# Shaping a nanobody against phosphomannomutase

The target is a eukaryotic phosphomannomutase: MTSRKSILYLFDVDGTLTKPRQVITEELKKFLLDDVKSKVTVGLVSGSDYAKIAEQMDGAEVAAKFDYVFCENGVVYYRNGKLISSESILSHLGEKLLQRVINFSLGYMSKIELPAKRGNFVEFRSSMINICPVGRSCSQAERDEFVKYDSIHSIRQKFVDSLKTEFEGSGLTFALGGQISVDVFPTGWDKTYCLNHVADQHFEQIHFFGDKTMAGGNDYEIYNDPRTVGHKVTSPDDTKEQVVRSLNIQ

The starting nanobody, numbered sequentially rather than by an antibody scheme: EVQLVESGGGLVQPGGSLRLSCAASGFTLILGHMSWVRQAPGKGLEWVATINGYSNDIDYVDSVKGRFTISRDNAKKSLYLQMNSLRAEDTAVYYCARYSRVKKEIYYRGQGTLVTVSS

Structure prediction before any mutation:
Amino acid sequence: MTSRKSILYLFDVDGTLTKPRQVITEELKKFLLDDVKSKVTVGLVSGSDYAKIAEQMDGAEVAAKFDYVFCENGVVYYRNGKLISSESILSHLGEKLLQRVINFSLGYMSKIELPAKRGNFVEFRSSMINICPVGRSCSQAERDEFVKYDSIHSIRQKFVDSLKTEFEGSGLTFALGGQISVDVFPTGWDKTYCLNHVADQHFEQIHFFGDKTMAGGNDYEIYNDPRTVGHKVTSPDDTKEQVVRSLNIQ
Amino acid sequence: EVQLVESGGGLVQPGGSLRLSCAASGFTLILGHMSWVRQAPGKGLEWVATINGYSNDIDYVDSVKGRFTISRDNAKKSLYLQMNSLRAEDTAVYYCARYSRVKKEIYYRGQGTLVTVSS
């Protein structure tokens, strides 16, 4: 086909195509689906599940019009509205390693003293494990006190350092999650995961548009990946402006 | 075919300045992030600076902040590194590169240009 269809534009959703937690405007939706999609291949990549992406894109029917929809960084992948592949942390890592991480974490947390400890210390999700020293069942007041305590005593950072040492070479990444937890996930299960799904298409260029491109941000890895032309955007309006500029260079 | 060709290296005294250039050809490499990386004698690669395609996201390793300036000219398919207040520890082969700071991997680079800072 035309050389323009050998170019892929990947968009983060929240903060990039929508204002935070809002629905895409009709203007931007029409621009992407009527103008941009006629010129290049278009896809979405988000840390969220399909239901959340569809909500922000003004419906599942709209989301299905994108050539690629990469949910959970691409771990769950849709094409033309149909599920193509789905993976889980269990199927990828195996029960044995998962139990080693959980057991080490429970043992570690049993030996630390905090202002409060409640329940739900380990939350198993499809693409990661969330480990919470104070327990996710804590009250808002108990959460606030943990945040203050953690800012002084580096509870979570010390925990992350311990995990990194214990599981060096196991193919796991450990990161601070939210205000009160640590996230455990397979290395490479950031947004660059989705690039594996398109490698066999041999796109001449892959462009990525995202707003959280700083170190620690959800777009950091894919924005900086040598396989992409990264575009740092500040709003849905800025995304449109940069897409227009990028298409004119093409 | 992608090609990157560095130039502008040489011998300079401490406190001096040099301007490195990199000419790019081939694929649309210059639309994305470009970096300078360096390798001192007997040392591993060190990332020096990165600039995005629109020159609105620029970052440096701490040891060169305030002394080095990365820039690009997309029309000329060129990348530059202005190096001021040079120190002996800046002695290295400098590479223009398509480089991942996350993976610490070079995707493309040129052959390098030698910078020697010596009195």

Every structure here is a computed model, and every verdict on binding comes from prediction rather than measurement.

## The binding loops around target residues 220 to 232

The first variant changes binder glycine 32 to leucine, serine 100 to threonine and tyrosine 107 to aspartate. Gly32 grazes the target's Val229, while Ser100 and Tyr107 rest against its Pro226. The combination ranks worse than the start, which remains the incumbent, the best design so far. The model cannot place this variant reliably, so no contacts explain the loss.

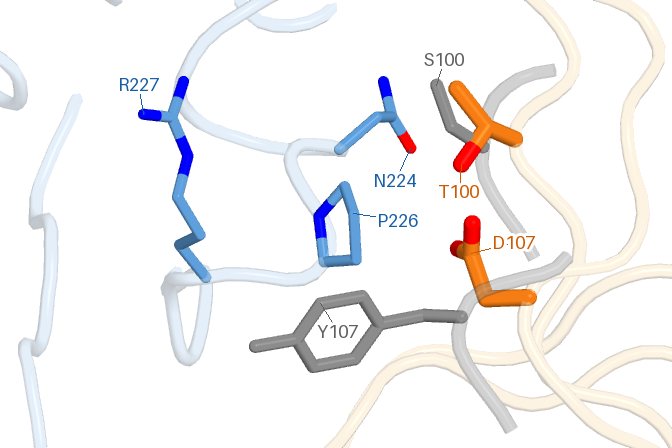
Serine 100 to threonine and tyrosine 107 to aspartate near target Asn224, Pro226 and Arg227, with old side chains gray, new ones orange and target residues blue. These views use one predicted model apiece and draw its polar contacts as dashes; a bond that most other predictions lack is treated as absent in the text.

Serine 100 to threonine returns, now with tyrosine 99 to aspartate and valine 102 to threonine, all in the third binding loop, CDR3. Ser100 lies against target Pro226, which Tyr99 only brushes, and Val102 meets target Tyr220 and Glu221. This set is predicted to be harmful. No dependable binding geometry emerges, and the blame cannot be pinned on one substitution.

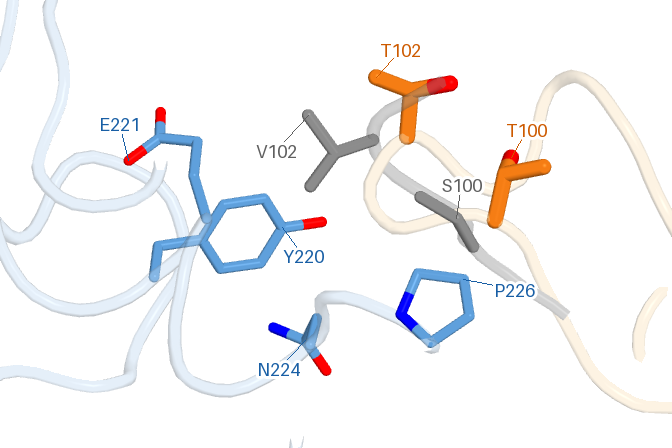
Valine 102 to threonine and serine 100 to threonine, with target Tyr220, Glu221, Asn224 and Pro226.

Next, aspartate 57 to glutamate accompanies serine 100 to leucine, again beside target Pro226. Asp57, in CDR2, hydrogen-bonds to target Tyr223 and leans on both that residue and Lys232. The pair ranks worse, and its placement is uncertain. Both new side chains are larger, so crowding at either site is possible.

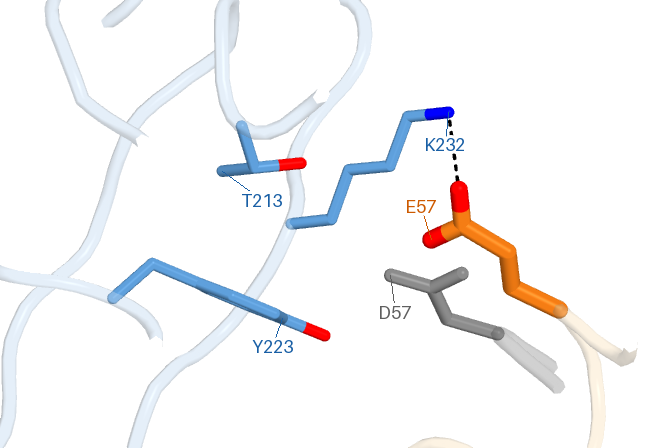
Aspartate 57 to glutamate beside target Thr213, Tyr223 and Lys232.

Valine 102 to alanine, on its own, trims the side chain that meets target Tyr220 and Glu221. It ranks better and becomes the incumbent. Ala102 keeps both neighbors. Binder Lys103 gains a hydrogen bond to target Thr192, while binder Arg98 loses one to the backbone of target Thr228. A methyl group seems sufficient here, and shedding valine's branch may let the loop settle more comfortably.

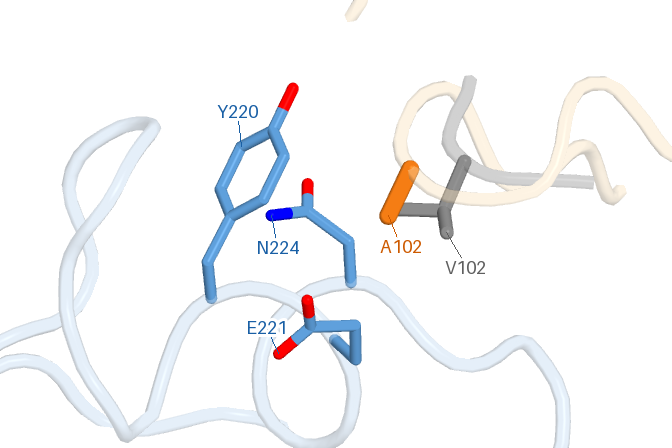
Valine 102 to alanine beside target Tyr220, Glu221 and Asn224.

The following variant changes histidine 33 to asparagine, glycine 53 to valine and tyrosine 107 to glycine. His33, in CDR1, sits against target Tyr223, Gly53 has no steady partner, and Tyr107 contacts target Pro226 and Arg227. Together they are predicted to be helpful, and all three carry forward.

Asn33 hydrogen-bonds to the target's Asn224 and Tyr223 backbone, Val53 takes over from binder Leu31 against target Val229, and Gly107 hardly reaches Pro226. Binder Arg98 regains its lost bond, and binder Ile30 and Tyr54 pick up contacts with target Ile249 and Arg245, respectively. The new polar bonds and the valine pairing are both plausible contributors, but this variant cannot separate them.

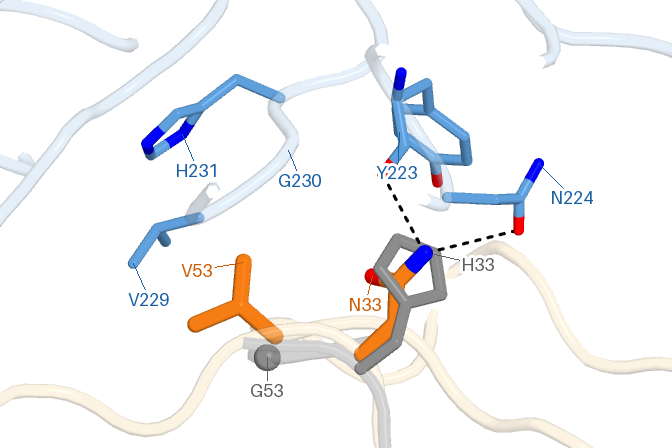
Histidine 33 to asparagine and glycine 53 to valine, with target Tyr223, Asn224, Val229 and His231.

Back in CDR3, tyrosine 99 to phenylalanine joins lysine 103 to arginine and glycine 107 to proline. Tyr99 and Gly107 make only glancing contact around target Pro226. Lys103 forms a salt bridge with target Asp190, hydrogen-bonds to Thr192 and touches Glu221, near the target's like-charged Arg227. The variant ranks worse. Arg103 keeps both polar interactions but leaves Glu221, Pro107 settles against Pro226, and Phe99 skims target Asn224. These modest shifts do not clearly explain the result.

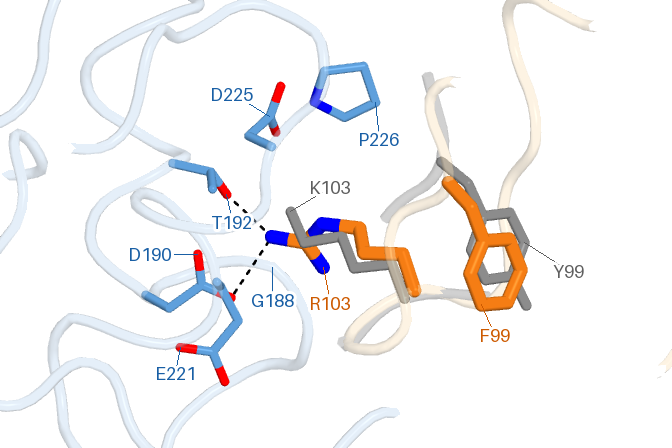
Lysine 103 to arginine and tyrosine 99 to phenylalanine, with target Asp190, Thr192, Glu221 and Pro226.

## Target Tyr223, Pro226 and the His231 strand

Aspartate 57 to tryptophan is paired with serine 100 to leucine, replacing a hydrogen-bond partner of target Tyr223 and a small neighbor of target Pro226. The pair is predicted to be very harmful, leaving no trustworthy model of the complex. Swapping a compact carboxylate for a bulky ring system is a likely cause, though leucine may contribute.

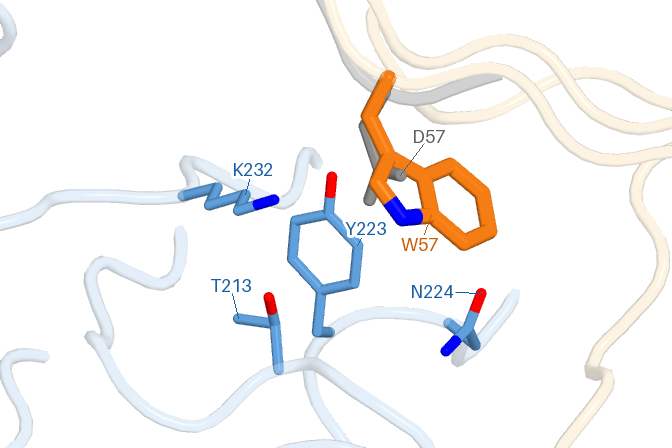
Aspartate 57 to tryptophan, overlaid on the earlier design's pose, near target Thr213, Tyr223 and Lys232.

Tyrosine 54 to aspartate alters a CDR2 ring that lies across target His231, Arg245 and Ile249. Alone, it ranks worse. Asp54 touches and hydrogen-bonds to His231 but no longer reaches the other two, and that lost packing may outweigh the new bond. Elsewhere, binder Val53 meets His231, binder Asn56 bonds to the backbone of target Lys232, and binder Lys103 loses its Thr192 bond and Glu221 contact.

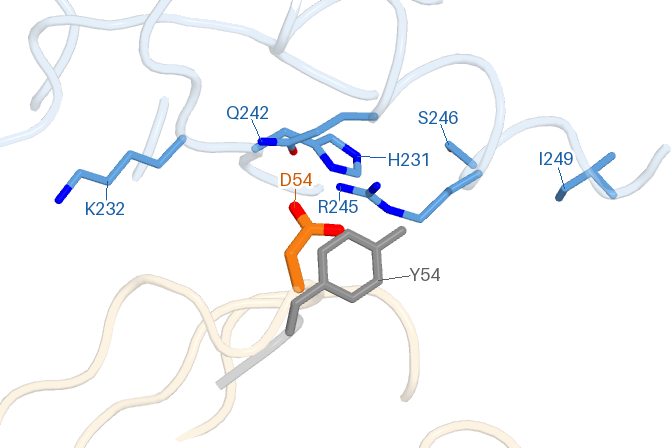
Tyrosine 54 to aspartate among target His231, Lys232, Arg245 and Ile249.

Glycine 107 to tyrosine restores the starting residue where glycine scarcely touches target Pro226. The reversal is predicted to be harmless, ranking about level, so the incumbent keeps Gly107. The ring rests on Pro226 again, and binder Val53, Asn56 and Lys103 shift as in the previous variant, suggesting those shifts cost little. The earlier three-substitution gain therefore probably comes from Asn33, Val53 or both.

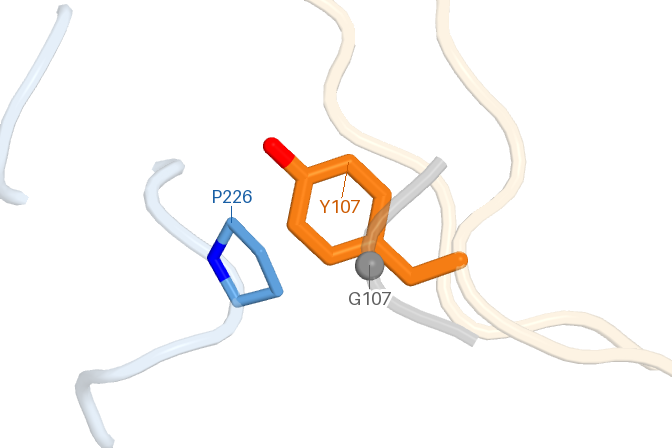
Glycine 107 to tyrosine beside target Pro226.

Tyrosine 54 to glutamine comes with alanine 102 to asparagine. Tyr54 spans target His231, Arg245 and Ile249, and Ala102 sits against target Tyr220 and Glu221. This variant ranks worse. Gln54 hydrogen-bonds to His231 and Arg245 and touches target Gln242, but gives up Ile249. Asn102 keeps only Tyr220, and binder Asn33 loses its bond to the target's Tyr223 backbone. The added hydrogen bonds apparently fail to repay the losses, though either substitution could be responsible.

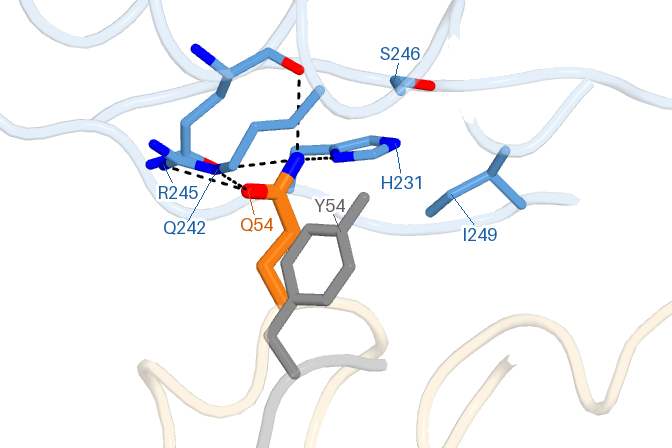
Tyrosine 54 to glutamine among target His231, Gln242, Arg245 and Ile249.

Aspartate 57 to tyrosine changes only the CDR2 carboxylate that bonds to target Tyr223. It ranks far worse, and the model finds no convincing way to seat the nanobody. With the glutamate and tryptophan variants, this suggests that the site suits a short acidic side chain, positioned to accept a hydrogen bond.

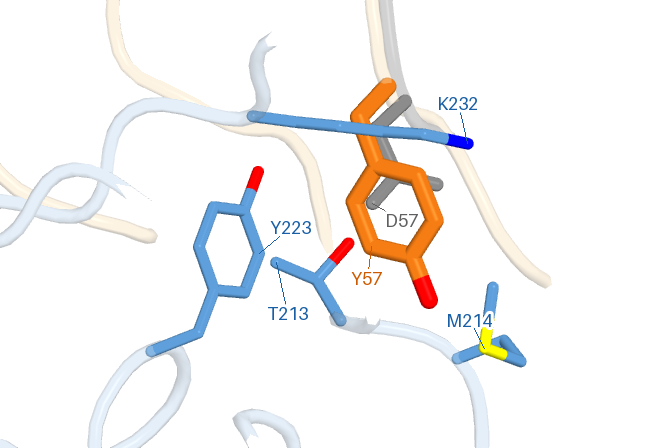
Aspartate 57 to tyrosine near target Thr213, Met214, Tyr223 and Lys232.

## The flanks at target Gln205 and Asp190

Leucine 29 to glutamine is combined with arginine 101 to histidine. Leu29, in CDR1, lies against target Glu204 and Gln205, while Arg101 just brushes target Tyr220 and Asn224. The result ranks far worse. With no reliable placement, the contacts offer no explanation, though either original residue might support its loop's shape.

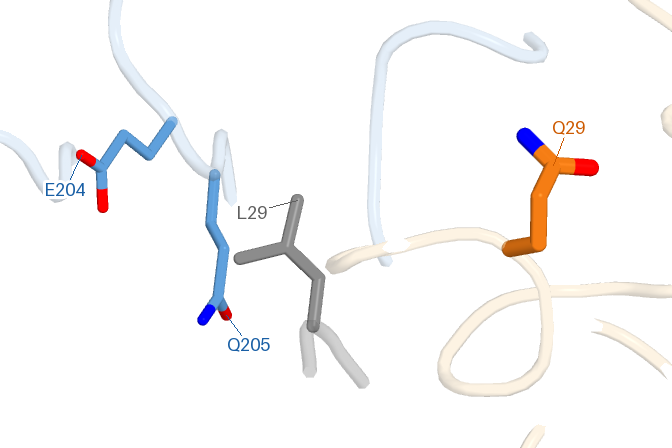
Leucine 29 to glutamine, overlaid on the earlier design's pose, beside target Glu204 and Gln205.

Another variant changes lysine 103 to threonine and glycine 107 to aspartate. Lys103 pairs with target Asp190 and contacts Thr192 and Glu221, while Gly107 grazes target Pro226. These substitutions are predicted to be strongly harmful, and the binding geometry becomes uncertain. Both make CDR3 more negative near acidic target residues, which may be the problem.

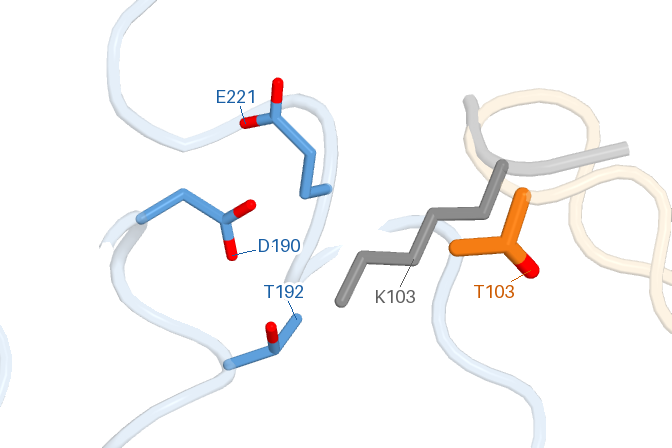
Lysine 103 to threonine near target Asp190, Thr192 and Glu221.

## From target Asn224 to His231

Tyrosine 54 to aspartate reappears, this time with serine 100 to asparagine. Tyr54 covers target His231, Arg245 and Ile249, and Ser100 touches target Pro226. The pair ranks better and becomes the incumbent.

Asp54 hydrogen-bonds to His231, and Asn100 reaches target Asn224 as well as Pro226. Binder Asn56 gains its bond to the target's Lys232 backbone, while binder Ile30 leaves Ile249 and Lys103 loses its bond to target Thr192 and contact with Glu221. Since Asp54 alone ranks worse against the same incumbent, Asn100 makes the difference, perhaps by filling space beside Asn224. Whether it would also help alongside Tyr54 is untested.

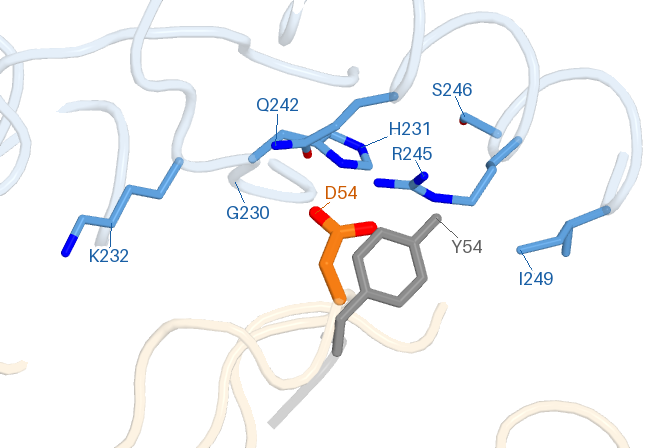
Tyrosine 54 to aspartate with target His231, Lys232, Gln242, Arg245 and Ile249.

Valine 53 to threonine puts a hydroxyl in place of a methyl on a side chain touching target Val229 and His231. The ranking is essentially unchanged, and the incumbent retains valine. Thr53 keeps only the Val229 contact, so a small branched shape may matter more than strict hydrophobicity.

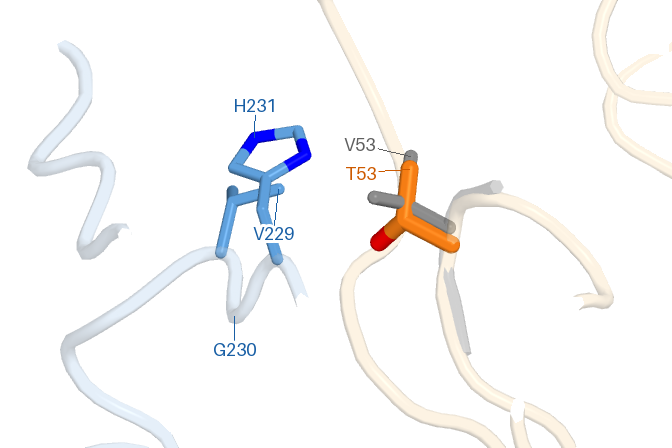
Valine 53 to threonine beside target Val229, Gly230 and His231.

## The whole interface

The best design overall carries Asn33, Val53, Asp54, Asn100, Ala102 and Gly107. It ranks far better than the start, and its interface is predicted with confidence.

Its sequence: EVQLVESGGGLVQPGGSLRLSCAASGFTLILGNMSWVRQAPGKGLEWVATINVDSNDIDYVDSVKGRFTISRDNAKKSLYLQMNSLRAEDTAVYYCARYNRAKKEIGYRGQGTLVTVSS

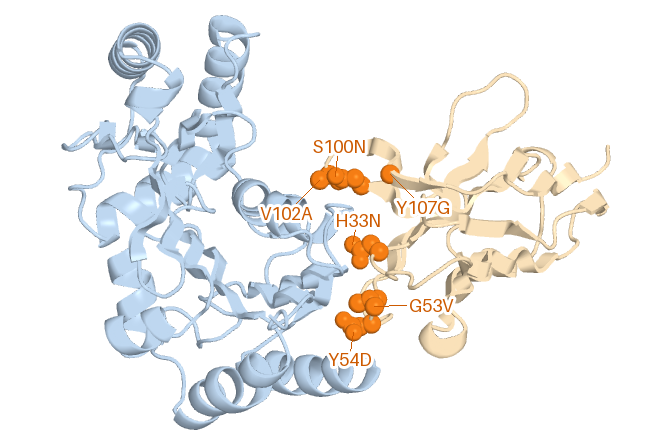
The final complex, with the target pale blue, the binder pale orange and side chains that differ from the start as orange spheres.

The predictions favor a binder that surrounds target Tyr223 with short polar side chains: Asn33, Asn52 and Asp57. Exposed target backbone offers further anchors, with binder Arg98 bonding to Asp225, Pro226 and Thr228, and binder Asn56 to Lys232.

Around these, the models prefer alanine at binder position 102, against target Tyr220 and Glu221, and accept valine or threonine at 53, against target Val229. Asparagine at 100 suits target Asn224 and Pro226, at least alongside binder Asp54, whose bond to target His231 brings no net gain alone. Position 107 takes glycine or tyrosine about equally.

The clearest thing to avoid is a bulky aromatic at binder position 57. Threonine or leucine at 100, a more negative CDR3 and the joint replacement of Leu29 and Arg101 also fare poorly in the predictions, although that evidence comes only from combined substitutions.